Substitutions in a minibinder against a bacterial winged helix-turn-helix transcriptional regulator

Target sequence: MVEGLAERLVERLVESQQRILKLTKENPYISKKELAEIIGISTTAIDKNIKQLKKKGLLKRIGPDKGGYWEIVDA

Starting binder sequence: SSPATREFLRNYRIVVRVLTRQLRKLMKKMDEEEAADIIDEAINLLFDRFLGATSDEALRRLIRRKKKELKRRMAALAKELGREKKAAQ

Backbone model:
Amino acid sequence: MVEGLAERLVERLVESQQRILKLTKENPYISKKELAEIIGISTTAIDKNIKQLKKKGLLKRIGPDKGGYWEIVDA
Amino acid sequence: SSPATREFLRNYRIVVRVLTRQLRKLMKKMDEEEAADIIDEAINLLFDRFLGATSDEALRRLIRRKKKELKRRMAALAKELGREKKAAQ
């Protein structure tokens, strides 16, 4: 039913920042494309989530856009 | 109108109601930009499924039109709720 689908999609999106942190911790070299595929959202949505995580000081990019890696900022 | 068109329009009304409720909940937990971005992507994912369910080009055009309308409605609602949130502080 469409109501349940809409609710589940919003829930997935609410959880996506935590999933990105987990996935980047497990594989610091993971690409945005891989994140999008695993989480099931667009690469544009991944970019927005990463922007928010960087703004919150929880994630940073080490090195260049290609060839670099993700670093989780420990609490 | 076709049965598929009537079904889509019925589902559209449900989606508007659900996403309005979800946006209100999200605005209590996060800032306006984050909440709006979540709803915008939910619209993308939902409407991809609606488009994938039909090859009827007239219906696909209607679905695309309603997608744009819904994005504008939810963005406007997020701004309205953001102003109410600031006024209550």

All structures and outcomes described here are model predictions, and none is an experimental result.

When E34D and A42M are introduced into the binder's second helix, the predicted complex is much weaker. The shorter D34 keeps the salt bridge to target K56 but trades a hydrogen bond with Q17 for one with Q52. M42 presses against target A6, V10 and L13 where alanine made only light contact, and binder V18 loses A6. Lost reach or added bulk could be responsible.

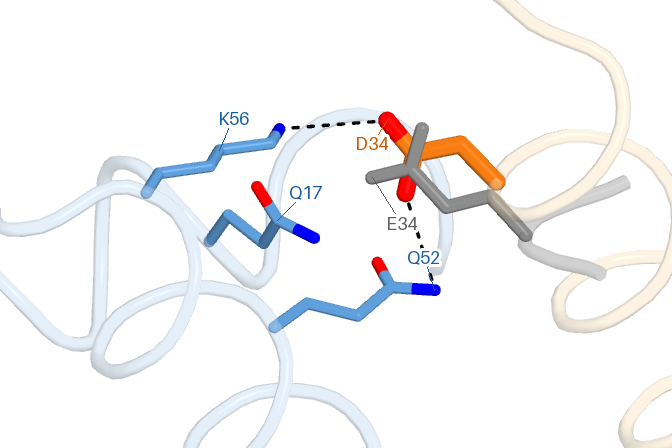
E34D with target Q17, Q52 and K56, showing the old side chain in gray, the new one in orange and target residues in blue. Each close-up shows one of several predicted models, with close polar atoms joined by dashes; the discussion ignores those that don't recur across predictions.

With D31L and E34K, the binder is predicted to fall far short of the parent sequence, which is still the starting design. Loop residue 31 gives up a glancing contact with target K55. K34 loses target Q17 and Q52 and puts a positive charge beside K56, so repulsion is a likely contributor. Binder D37 also loses its salt bridge to target K48.

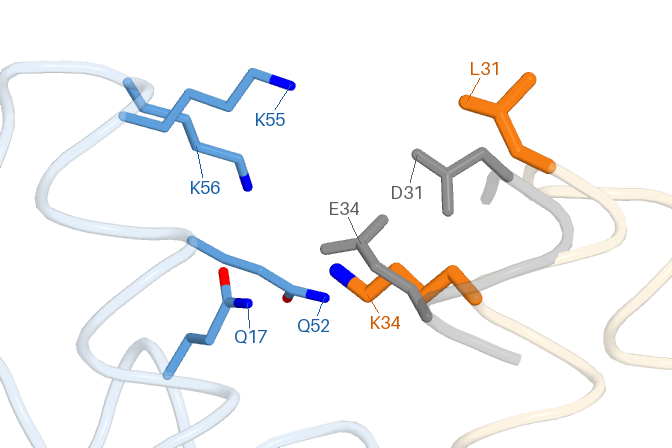
E34K and D31L with target Q17, Q52, K55 and K56.

If the binder takes on L19A and D31P, its engagement with the target will likely be impaired. L19, in the first helix, only brushes target V10, D31 only brushes K55, and neither replacement holds a contact. The cost may be indirect, since binder D37 parts from target K48 and E41 loses a hydrogen bond to the backbone of target S42.

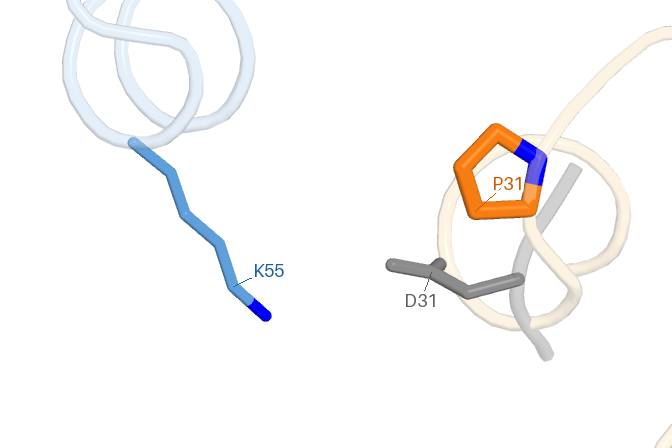
D31P with target K55.

When D37W is introduced in the second helix, the modelled complex is weaker. Tryptophan lies against target A45, K48 and N49 but cannot form aspartate's salt bridge to K48, and binder E41 again loses the S42 backbone. The broader contact apparently does not repay these polar losses.

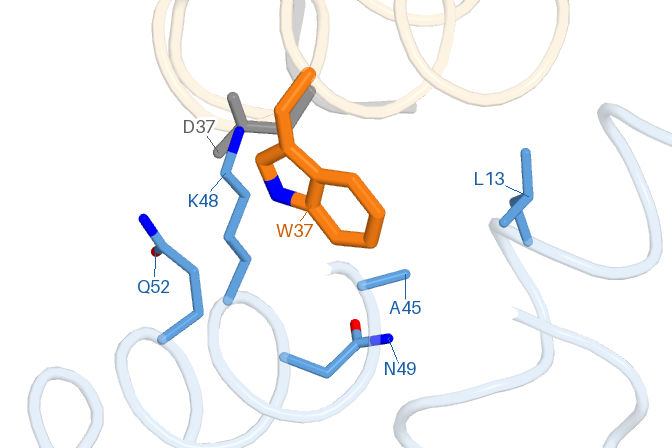
D37W with target L13, A45, K48, N49 and Q52.

The mutant carrying E41P and L45K, both in the second helix, is computed to underperform the parent sequence by a wide margin. E41 rests against target L13 and A45 and hydrogen bonds to S42, including its backbone. Proline keeps only L13 and may distort the helix. K45 still touches target L9, but brings a charge to a hydrophobic contact. Either substitution could be costly.

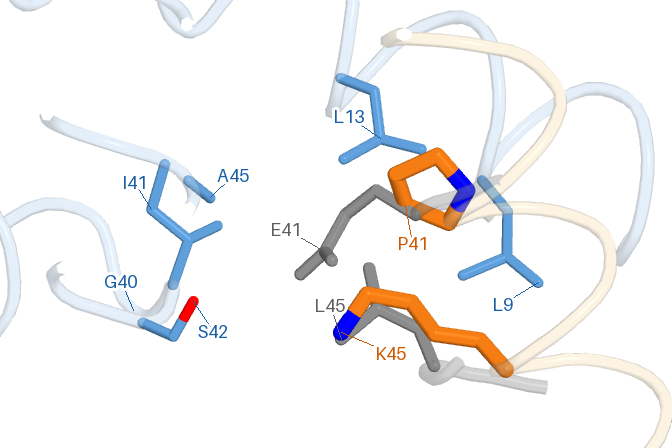
E41P and L45K with target L9, L13, G40, I41, S42 and A45.

With E41M and R49W, engagement will likely be severely impaired. M41 retains target L13 but loses A45 and the hydrogen bonds to S42. W49, further along the same helix, adds target V2 to arginine's contact with L5. Binder E34 loses Q17 and I38 loses L13, as in the previous mutant, suggesting that E41 helps seat the helix.

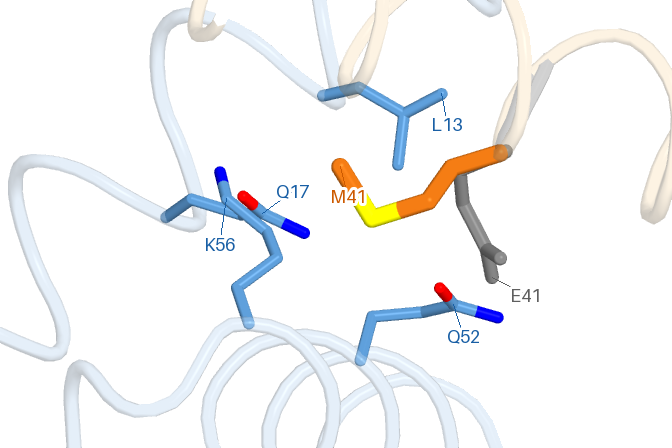
E41M with target L13, Q17, Q52 and K56, the old binder laid onto the new pose.

When Q22L is introduced in the first helix, the predicted complex is about as tight as before. Leucine keeps glutamine's contact with target V10 and adds E7, while binder V18 loses A6. A hydrophobic side chain seems to be tolerated here without advantage, and the substitution is not kept.

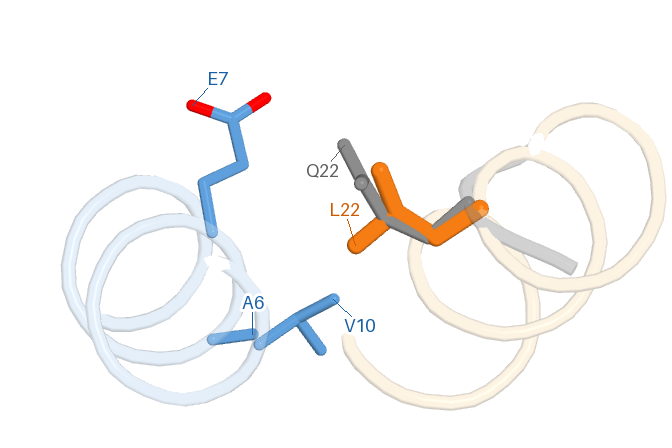
Q22L with target A6, E7 and V10.

The binder with E34N and L46G is predicted to perform far worse than the parent sequence. N34 retains target Q17 and Q52 but has no charge to pair with K56. Glycine removes the leucine that covers target L5, A6 and L9, leaving a faint contact with L9, and may loosen the second helix. Their separate costs are unknown.

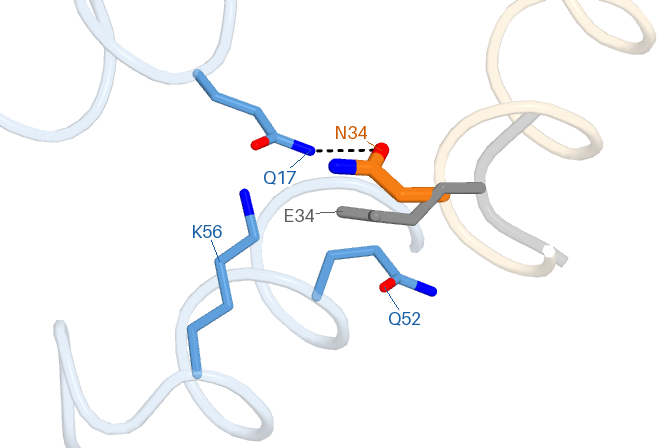
E34N with target Q17, Q52 and K56.

If the binder takes on I38M and F50W, its engagement will likely be preserved. Both second-helix positions keep their partners, residue 38 against target L13 and V14 and residue 50 against V2. These sites appear to accept other large hydrophobic side chains, but with no gain the parent sequence stays unchanged.

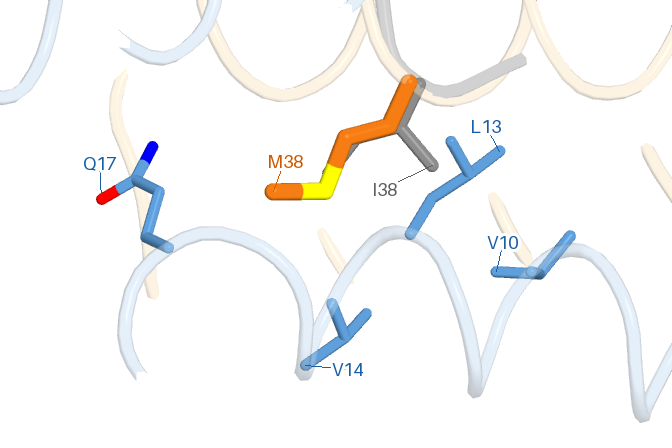
I38M with target V10, L13, V14 and Q17.

When A42V is introduced, the predicted complex is tighter. Alanine only grazes target L9, V10 and L13, whereas valine sits firmly against them, probably filling a small hydrophobic gap. The longer methionine tried earlier may have fitted less well, though it came with E34D. This mutant becomes the parent sequence, and its model also shows salt bridges from binder D31 to target K55 and from E33 to K51.

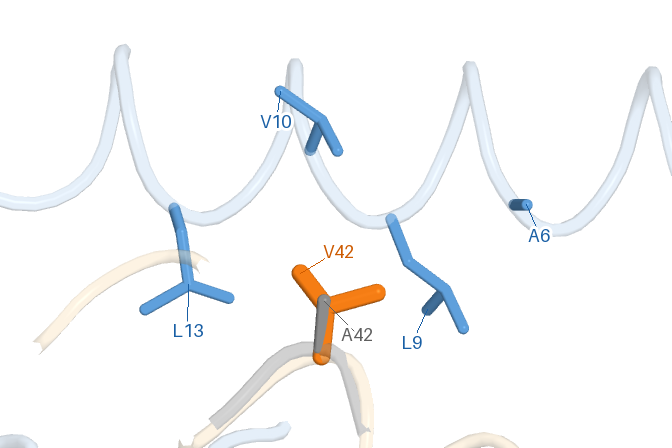
A42V with target A6, L9, V10 and L13.

With R21M and E41P, the binder is computed to underperform the new parent sequence badly. M21, in the first helix, gives up arginine's salt bridges to target E3 and E7. P41 still touches target L13 and A45 but cannot hydrogen bond to S42, and binder D37 loses its salt bridge to K48. Both substitutions remove polar contacts, so this mutant cannot apportion the loss.

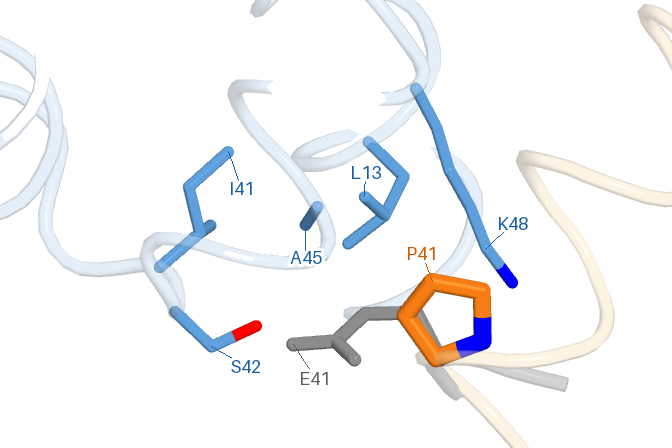
E41P with target L13, I41, S42, A45 and K48.

If the binder takes on E34Q alone, its engagement will likely be greatly impaired. Glutamine stays against target Q52 but loses the Q17 hydrogen bond and the K56 salt bridge. The neighboring D31 and E33 also lose their lysine partners. Since glutamine is nearly the size of glutamate, the result points to the carboxylate itself.

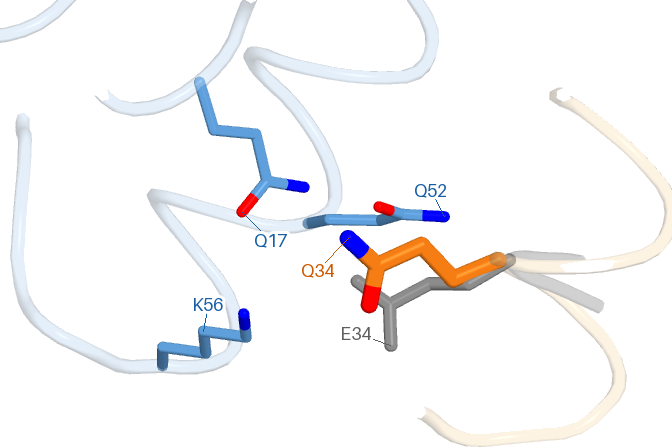
E34Q with target Q17, Q52 and K56.

When V15I and E33I are introduced, the modelled complex is much weaker. I15, in the first helix, firms up a marginal contact with target V2. I33, early in the second helix, loses the salt bridge to target K51, while D31 parts from K55 and E34 from Q17 and Q52. Disruption of this acidic cluster is the more plausible cause, although neither substitution is tested alone.

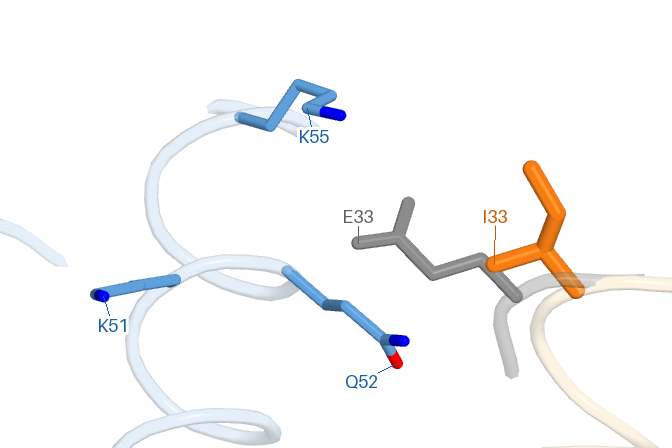
E33I with target K51, Q52 and K55.

The mutant with R21L and Q22R is predicted to outperform the parent sequence. L21 gives up the salt bridges to target E3 and E7 and makes no lasting contact. R22 keeps target V10 and pairs with E7 and E11, while binder V18 gains E7 and binder E41 gains target I41. Arginine may be better placed at 22, where it can supply charge as well as the nonpolar contact leucine offered, but the gain belongs to the pair. Both substitutions join A42V in the parent sequence.

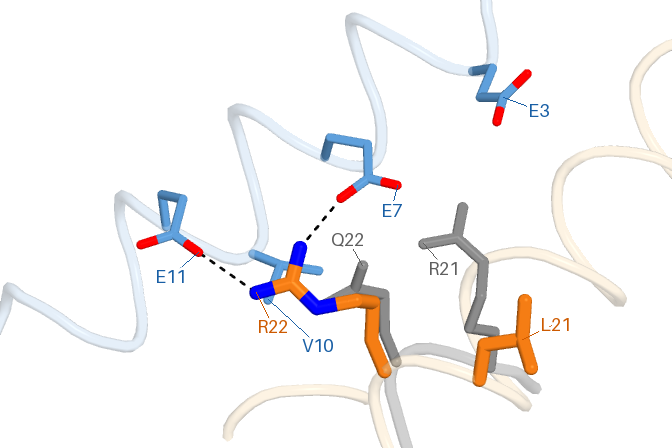
Q22R and R21L with target E3, E7, V10 and E11.

If the binder takes on E34Y, its engagement will likely be sharply impaired. Tyrosine hydrogen bonds to target Q17 and N49 and lies against them and Q52, but the K56 salt bridge is gone. The added contact apparently cannot replace the negative charge.

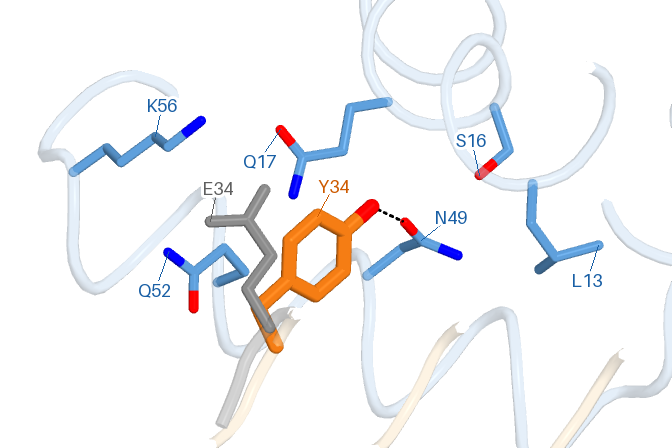
E34Y with target L13, S16, Q17, N49, Q52 and K56.

When E41N is introduced, the predicted complex is far weaker. Asparagine keeps target L13 but loses I41, A45 and the hydrogen bonds to S42, and binder R22 loses target E11. This mutant isolates position 41 and suggests that polarity alone is insufficient without glutamate's reach, its charge or both.

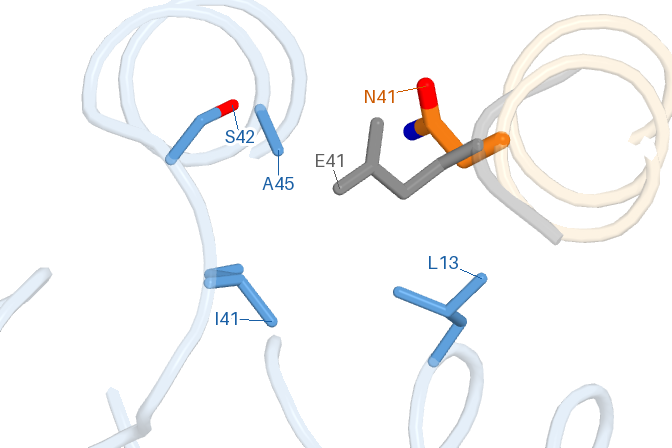
E41N with target L13, I41, S42 and A45.

With E34L, the binder is expected to fall well below the parent sequence. Leucine touches target Q17 without a hydrogen bond and loses Q52 and K56, while binder D31 and E33 lose K55 and K51. A hydrophobic side chain seems poorly suited to this polar, lysine-rich surface.

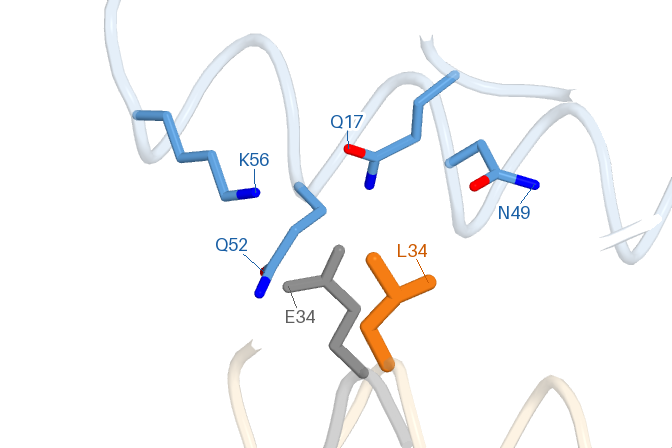
E34L with target Q17, N49, Q52 and K56.

The best design overall carries R21L, Q22R and A42V. It is predicted to bind better than the starting design, and its interface is modelled with confidence.

Final binder sequence: SSPATREFLRNYRIVVRVLTLRLRKLMKKMDEEEAADIIDEVINLLFDRFLGATSDEALRRLIRRKKKELKRRMAALAKELGREKKAAQ

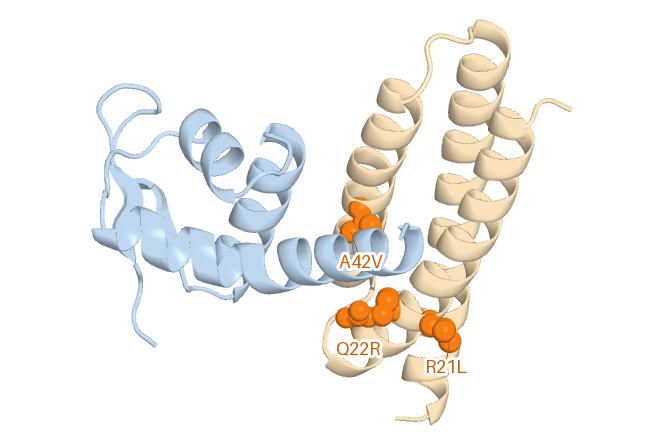
The whole final complex, with the target in pale blue, the binder in pale orange and side chains that differ from the start as orange spheres.

The predictions favor a binder that covers the target's N-terminal helix with hydrophobic side chains and complements the charges around it. Binder I38, V42, L45, L46 and F50 cover target V2, L5, A6, L9, V10, L13 and V14, supported by N11, I14 and V18 in the first helix. Valine improves on alanine at 42, and methionine at 38 with tryptophan at 50 is tolerated. Arginine at 22, tested together with leucine at 21, is favored opposite target E7 and E11.

The clearest predicted preferences are for glutamate at binder 34, facing target Q17, Q52 and K56, and at binder 41, reaching target S42. Every mutant that replaces either fares much worse, including those with no other substitution. The models also favor keeping binder D31, E33 and D37 opposite target K55, K51 and K48, with D40 likewise meeting K48. They argue against trading these acids for neutral, bulky or positive side chains, even when contact increases. Proline, glycine and lysine on the binding face of the second helix also appear unfavorable, though each is seen only alongside another substitution.